# Reading a minibinder's interface with a pigeon pea Pol polyprotein

The starting design is a 90-residue minibinder that lays its first and third helices against a largely helical target, leaving its second helix out of the interface. The target sequence comes from the retrovirus-related Pol polyprotein from transposon TNT 1-94 of Cajanus cajan.

Target: MGTISANEVWNTIQEEFQGSDEVHNFKLHSLRCEFELIKMKKFESIKDYYSIVKEIVSHMRAYEKNIFDKKIVEKILILITSKYDAIATGIEQTNDLSTLSVRQLMSSLETYEQRLKR

Starting design: SDERIAELLAEMMNLPAEFVEKVDKVGDDLEKIIKEGKKFEKKLGNLTDEAIKLAKKVKDPKKRKRLIELNNLQHDKNKKFLKREVKRYQ

Folding the sequences together gives this model.
Amino acid sequence: MGTISANEVWNTIQEEFQGSDEVHNFKLHSLRCEFELIKMKKFESIKDYYSIVKEIVSHMRAYEKNIFDKKIVEKILILITSKYDAIATGIEQTNDLSTLSVRQLMSSLETYEQRLKR
Amino acid sequence: SDERIAELLAEMMNLPAEFVEKVDKVGDDLEKIIKEGKKFEKKLGNLTDEAIKLAKKVKDPKKRKRLIELNNLQHDKNKKFLKREVKRYQ
Repeated sequence: MGTISANEVWNTIQEEFQGSDEVHNFKLHSLRCEFELIKMKKFESIKDYYSIVKEIVSHMRAYEKNIFDKKIVEKILILITSKYDAIATGIEQTNDLSTLSVRQLMSSLETYEQRLKR
Repeated sequence: SDERIAELLAEMMNLPAEFVEKVDKVGDDLEKIIKEGKKFEKKLGNLTDEAIKLAKKVKDPKKRKRLIELNNLQHDKNKKFLKREVKRYQ
């Protein structure tokens, strides 16, 4: 996790573009940092975790509509718990991550989760 | 000063990471996690109050408005983050 410095905030405050999306860019940056922090907890189901991810992604997309699923999928694969390592590796080796949607990823993880319960 | 406001905003922006680190050390003790949530909400309030007090002294009306808006935005986001993170353990 990166630490945000006072200099970074200072530079944002000093930018002079009126009518630019400086406030929106600040919000987006803050939300991206937040997404990096939301690791799946051992006690959470994929469904519950997906609910949190959907909320954060929806907020980010309110400020930048061109956030591609690929970036989100890649982050989720890092943030889920290690009990999903086998399916994560399989997905990375057998799929083009640039074409895999977040919904498709989560559906696969939910199916795998059900098999683990058995 | 502007530099002090930037320091306070940076502390507010880093507050979620600090909370996650603290809660990770606490483990699965719900009562302790709730207590940490309350401590961080108080810390957030103190940082926000100081930053807004300083921002109100800024003479340029456009800069003053922007600083207050950024402060309120970060405060609201942090408060929601803390509540959501604690709720995950419930």

The binder's helix 1 runs past target Trp10, Val9 and Ile4 toward Leu37. Helix 3 crosses target Val23, Phe26 and Ser30, then meets a charged patch formed by target Glu34, Lys41 and Glu44. All structures and outcomes here are computed predictions, untested by experiment. Each variant is made from, and compared with, the best design so far, called the template.

## 1. Position 5

What does valine in place of Ile5 do? The substitution is predicted to be harmless but no help, so the template stays. Neither side chain at this helix 1 position keeps hold of the target, although elsewhere binder Leu67 loses contact with target Ile13.

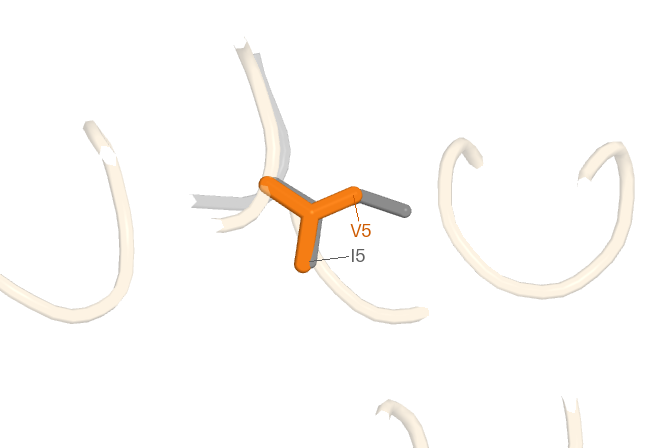
Valine (orange) in place of Ile5 (gray), with no target residue, otherwise shown in blue, near enough to draw. Dashes in these pictures mark polar contacts in a single prediction; the discussion ignores those that don't recur across predictions.

## 2. Position 73

Does isoleucine in place of Leu73, on helix 3, matter? The calculation sees little difference, and the template stands. Leucine only grazes target Val23 and Lys27, whereas isoleucine rests against Phe26 and Lys27. Binder Gln74 also reaches target Phe26, but binder Leu70 leaves target Val23, so the changes may cancel.

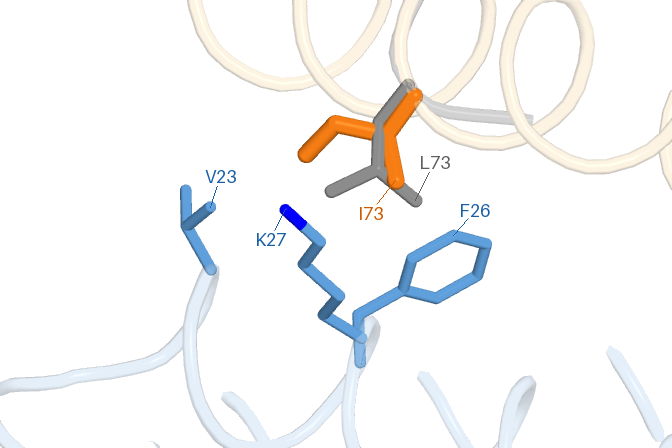
Isoleucine in place of Leu73, beside target Val23, Phe26 and Lys27.

## 3. Positions 17 and 69

What about isoleucine in place of Ala17 with tryptophan in place of Glu69? The predicted effect is negative, and both are dropped. Each larger side chain keeps its partner and adds another: target Met1 for Ile17, target Lys27 for Trp69. However, binder Gln74 loses its hydrogen bond to target Ser30, and binder Phe81 leaves target Glu34 and Ile38. The added bulk may unseat helix 3.

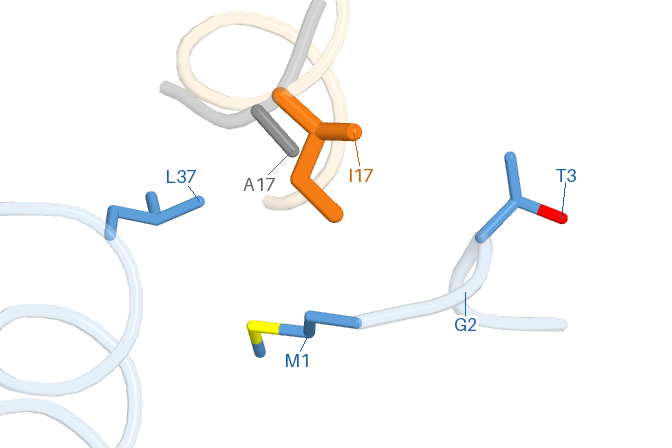
Isoleucine in place of Ala17, with target Met1, Gly2, Thr3 and Leu37.

## 4. Positions 67 and 88

How does helix 3 take arginine in place of Leu67 and threonine in place of Arg88? The pair is predicted to destabilize the complex and is set aside. Arg67 adds a hydrogen bond to the backbone of target Ile13. Short Thr88 still touches target Lys41 but lacks arginine's salt bridge to Glu44, hydrogen bond to the Lys39 backbone and contact with Ile52. The binder also shifts, and either substitution could be responsible.

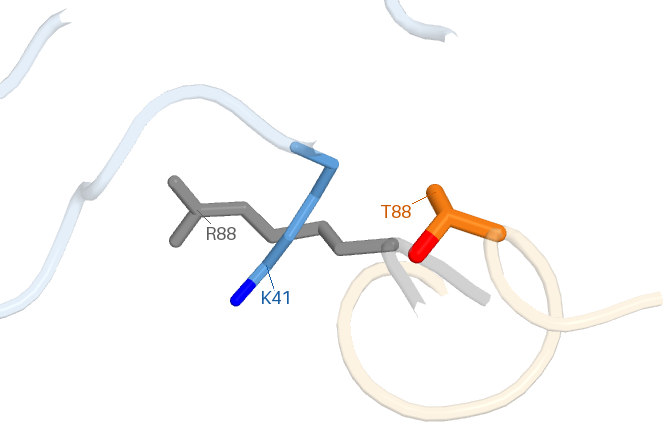
Threonine in place of Arg88 near target Lys41, with the old binder laid onto the new pose.

## 5. Positions 20 and 62

What follows from tyrosine in place of both Val20 and Lys62? This variant is disfavored by the calculation and is not kept. Tyr20 on helix 1 settles against target Leu37, and Tyr62 on helix 3 finds target Phe17, where the old residues made little or no contact. Meanwhile binder Ala17 loses target Leu37, and binder Asp24 loses its salt bridge to target Lys41. The rings perhaps displace more than they supply.

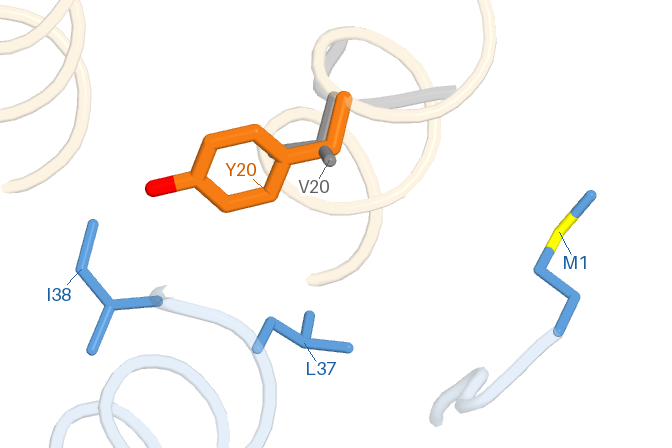
Tyrosine in place of Val20, near target Met1, Leu37 and Ile38.

## 6. Positions 7, 10, 17 and 66

What happens with methionine in place of both Glu7 and Arg66, valine in place of Ala10 and tyrosine in place of Ala17? Together they are predicted to weaken binding, so none is retained. On helix 1, Val10 adds target Val9, while Met7 and Tyr17 find no new partners. Met66 trades a salt bridge with target Glu22 for contact with Phe17. Binder Asp24 and Lys77 lose their salt bridges too, so lost charge pairing is a plausible cost.

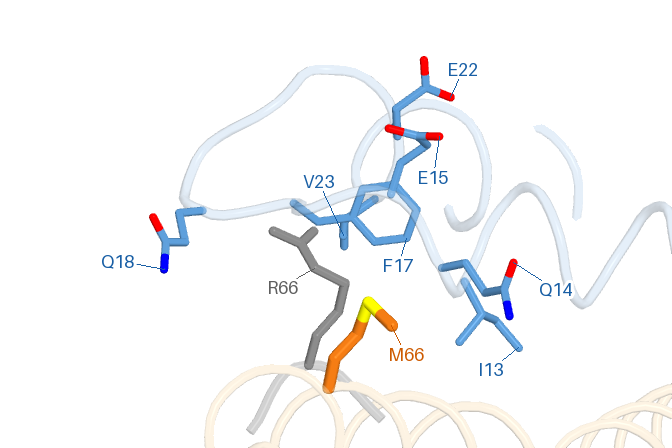
Methionine in place of Arg66, with target residues including Phe17, Glu22 and Val23.

## 7. Positions 13 and 81

Where do glutamine in place of Met13 and leucine in place of Phe81 leave the design? The predicted effect is neutral, and the template is unchanged. Gln13 on helix 1 lies against target Ile4 and Phe26, as methionine does. The smaller Leu81 on helix 3 keeps target Glu34 but falls short of Ile38, a loss apparently tolerated in this pairing.

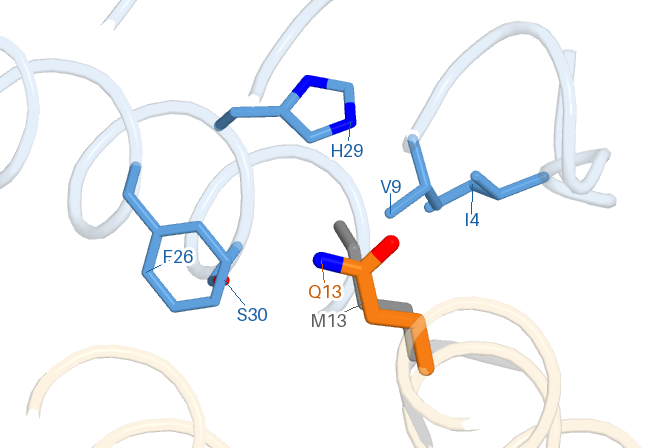
Glutamine in place of Met13, among target Ile4, Val9, Phe26, His29 and Ser30.

## 8. Positions 22 and 77

What comes of alanine in place of Lys22 and methionine in place of Lys77? The pair is predicted to strengthen binding and becomes the template. Position 22 on helix 1 has no lasting target contact either way. On helix 3, Lys77 hydrogen-bonds to target Ser30 and pairs with Glu34; methionine gives up both bonds and nestles against Lys27, Ser30 and Leu31. A flexible nonpolar chain seems to suit this surface, though neither substitution is tested alone.

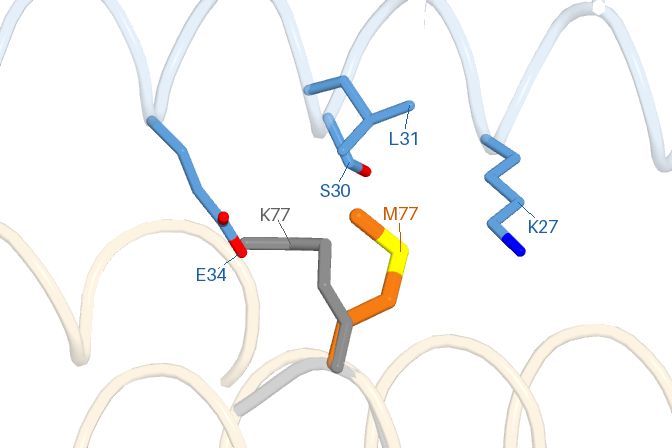
Methionine in place of Lys77, with target Lys27, Ser30, Leu31 and Glu34.

## 9. Position 16

How does helix 1 respond to leucine in place of Pro16? The predicted effect is positive, and Leu16 joins the template. Proline merely brushes target Leu37, while leucine makes a fuller hydrophobic contact with it. Binder Leu9 also gains target Phe26, and binder Met13 gains target Val9 and Ser30. Proline lacks the backbone hydrogen that helices use for bonding, so its removal may help the whole helix settle.

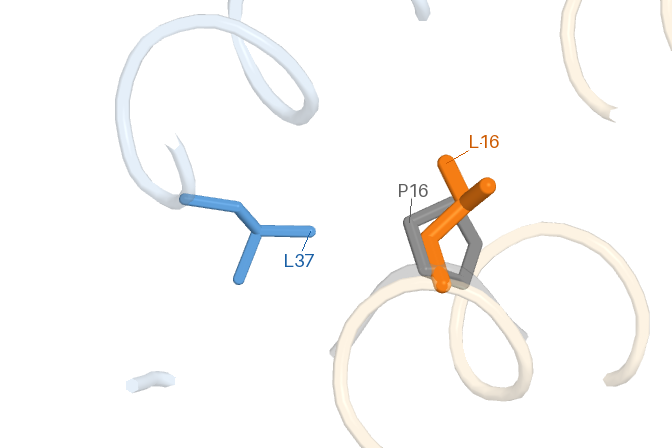
Leucine in place of Pro16, next to target Leu37.

## 10. Position 84

And phenylalanine in place of Arg84, on helix 3? It is predicted to be harmful, so arginine stays. The ring keeps target Ile56 and adds Ile38, Ile52 and Glu55, but cannot form arginine's salt bridge to Glu34. With binder Lys77 already gone, a positive partner for that acid is probably worth more than extra packing.

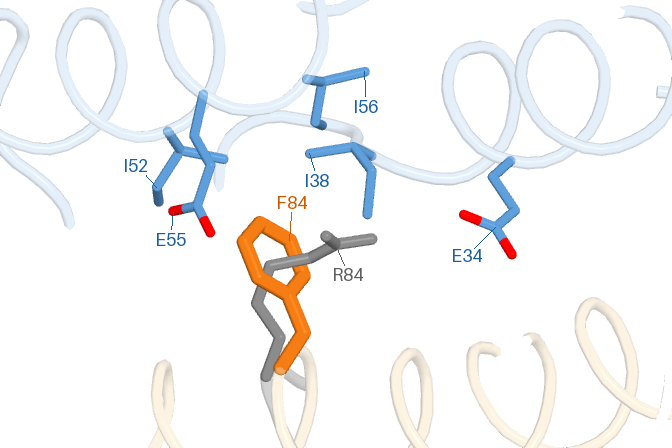
Phenylalanine in place of Arg84, among target Glu34, Ile38, Ile52, Glu55 and Ile56.

## 11. Position 85

What is the effect of leucine in place of Glu85? It is predicted to weaken binding greatly and is discarded. This helix 3 glutamate forms a salt bridge with target Lys41, whereas leucine turns to target Leu37. Helix 1 contacts also rearrange, with binder Leu9 leaving target Phe26. The charge pair may help hold the entire binder in register.

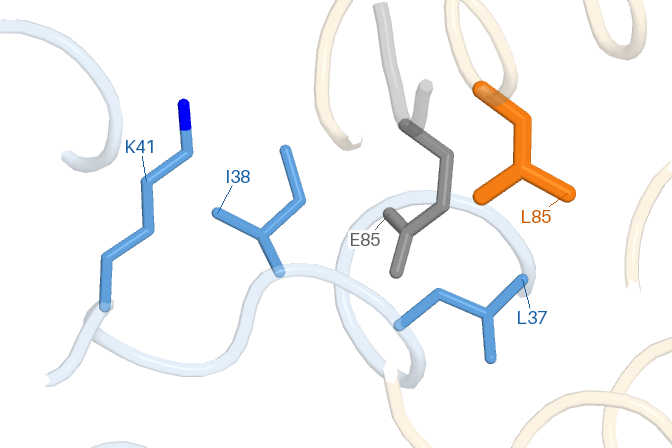
Leucine in place of Glu85, with target Leu37, Ile38 and Lys41.

## 12. Position 63

Does arginine in place of Lys63 change anything? The calculation is indifferent, and the template keeps lysine. Binder Leu70 slips off target Ile13, but the substitution preserves the charge at a helix 3 position where neither residue consistently meets the target.

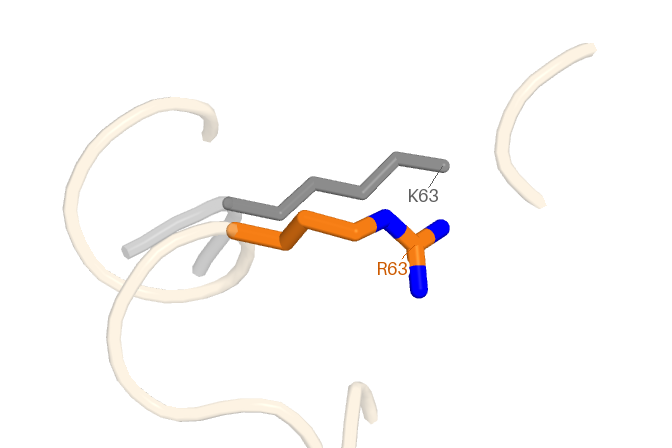
Arginine in place of Lys63, with no target residue close enough to draw.

## 13. Positions 16, 33, 58 and 90

How does a variant fare with proline in place of Leu16, valine in place of Ile33, isoleucine in place of Val58 and arginine in place of Gln90? It is disfavored by the calculation, and the template holds. Position 33 on helix 2 and loop positions 58 and 90 remain out of steady contact. Pro16 gives up most of leucine's contact with target Leu37, reversing variant 9, which makes it the likeliest cause.

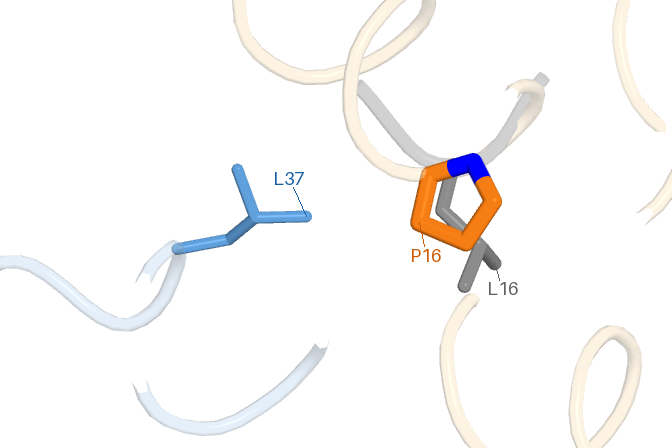
Proline in place of Leu16, next to target Leu37.

## 14. Position 85

What does tryptophan in place of Glu85 bring? The predicted effect is strongly negative, and glutamate remains. The ring lies against target Ile38 and Lys41, but the salt bridge disappears, and binder Tyr89 no longer packs against that lysine. Two quite different hydrophobic residues now fare badly here, suggesting that the negative charge is what counts.

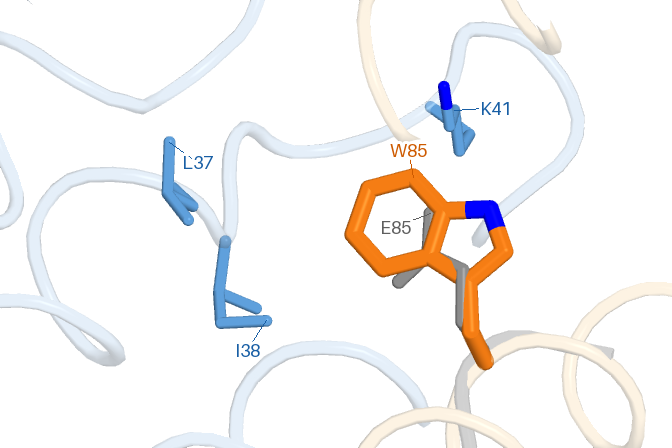
Tryptophan in place of Glu85, with target Leu37, Ile38 and Lys41.

## 15. Positions 13, 63, 73 and 82

What results from glutamine in place of Met13, arginine in place of Lys63 and isoleucine in place of both Leu73 and Leu82? The set is predicted to stabilize the complex, and all four enter the template. Gln13 exchanges methionine's broad packing for a hydrogen bond between its amide and target Ser30. On helix 3, Arg63 skims target Trp10, Ile73 keeps target Phe26 and Lys27, and position 82 stays clear of the interface. The first three appear earlier in neutral variants and Ile82 is never tried alone, so the gain cannot be assigned to any one.

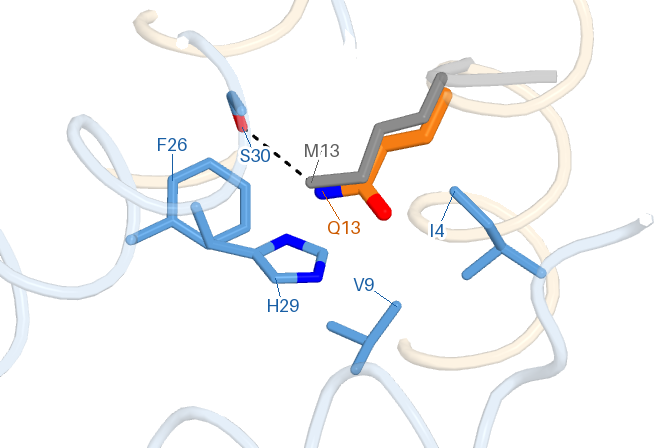
Glutamine in place of Met13, with target Ile4, Val9, Phe26, His29 and Ser30.

## 16. Positions 6, 13, 16 and 18

What if helix 1 carries isoleucine in place of Ala6, lysine in place of Gln13, proline in place of Leu16 and aspartate in place of Glu18? The combination is predicted to be harmless, without displacing the template. Ile6 adds target Val9, while Lys13 keeps the hydrogen bond to target Ser30 and adds others to His29 and the Phe26 backbone. Position 18 has no steady partner. These gains may offset proline, or proline may cost less now that Leu16 itself only grazes the target.

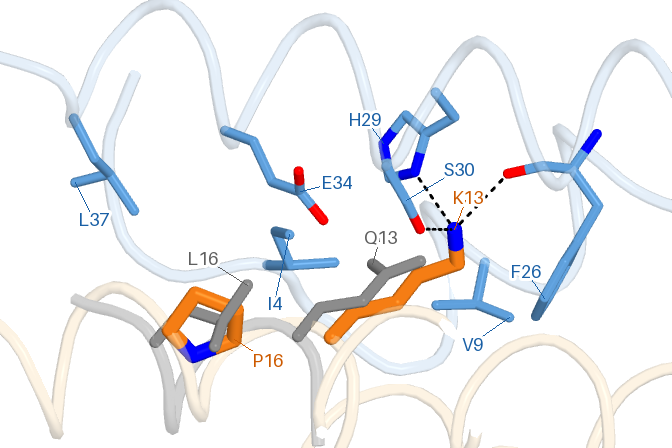
Lysine in place of Gln13 and proline in place of Leu16, with target residues including Phe26, His29, Ser30 and Leu37.

## 17. Position 6

How about valine in place of Ala6, by itself? The predicted effect is negligible, so alanine stays. Valine keeps the target's own Ala6 and Trp10 and adds Val9, but one helical turn along, binder Ala10 loses target Ile4 and Ser5. Contact seems to be moved around with no net benefit.

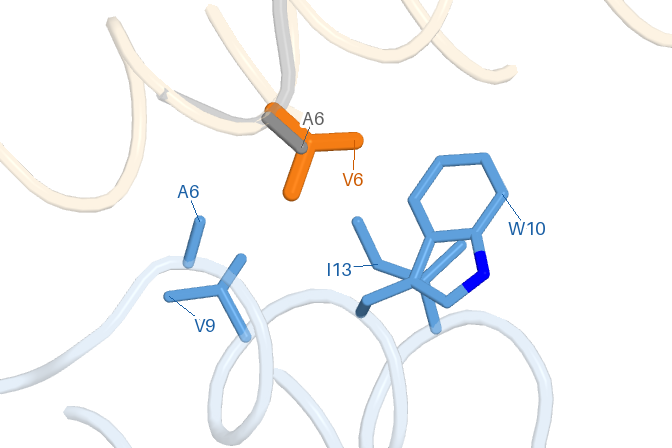
Valine in place of binder Ala6, facing target Ala6, Val9, Trp10 and Ile13.

## 18. Positions 3, 17, 63 and 66

What do aspartate in place of Glu3, isoleucine in place of Ala17, glutamine in place of Arg63 and leucine in place of Arg66 add up to? The calculation neither favors nor disfavors them, and none is adopted. Positions 3 and 63 remain at the fringe of the interface. Ile17 adds target Met1, and Leu66 touches target Glu22 without arginine's salt bridge, which appears dispensable in this setting.

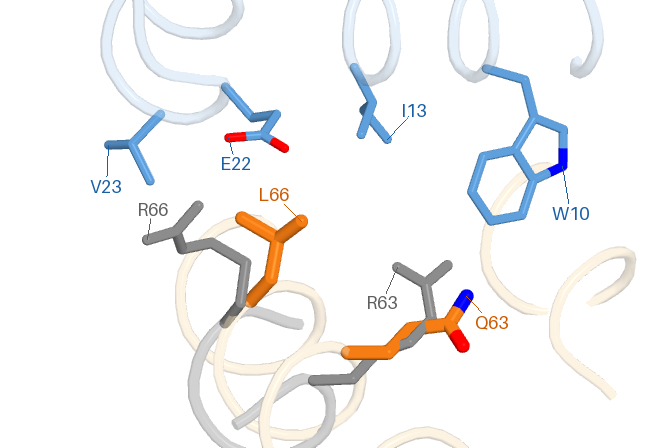
Leucine in place of Arg66 and glutamine in place of Arg63, with target Trp10, Ile13, Glu22 and Val23.

## What this target wants

The best design is variant 15, which the calculation favors far above the start and models with a confident interface. It carries Gln13, Leu16, Ala22, Arg63, Ile73, Met77 and Ile82.

Final design: SDERIAELLAEMQNLLAEFVEAVDKVGDDLEKIIKEGKKFEKKLGNLTDEAIKLAKKVKDPKRRKRLIELNNIQHDMNKKFIKREVKRYQ

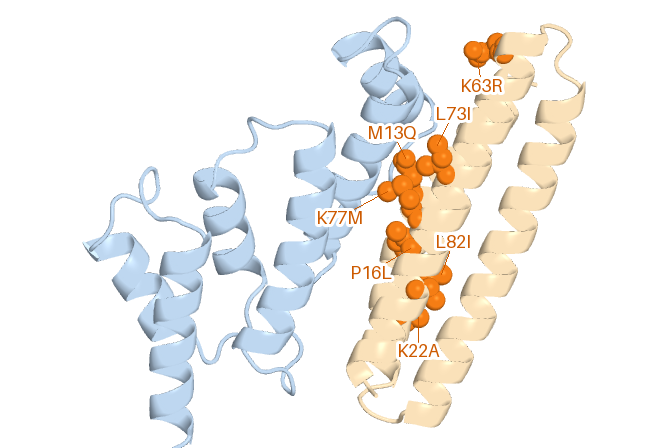
The final complex, with the target pale blue, the binder pale orange and side chains that differ from the start as orange spheres.

The predictions favor complementary charges near the end of helix 3: binder Glu85 for target Lys41, binder Arg84 for target Glu34 and, less certainly, binder Arg88 for target Glu44. In the middle of that helix they favor nonpolar side chains, with Leu70, Ile73, Met77 and Phe81 covering the target from Val23 to Ile38, although the evidence for Met77 comes from a paired substitution.

On helix 1, they favor leucine over proline at position 16, near target Leu37. Alanine suffices at binder positions 6, 10 and 17, where no variant with a larger residue comes out ahead. Amide side chains supply hydrogen bonds, from binder Asn14 to the backbone of target Ile4 and from binder Gln13 and Gln74 to target Ser30.

Above all, the predictions argue against trading the salt bridges at binder positions 84 and 85 for hydrophobic bulk, even when the new side chain touches more of the target.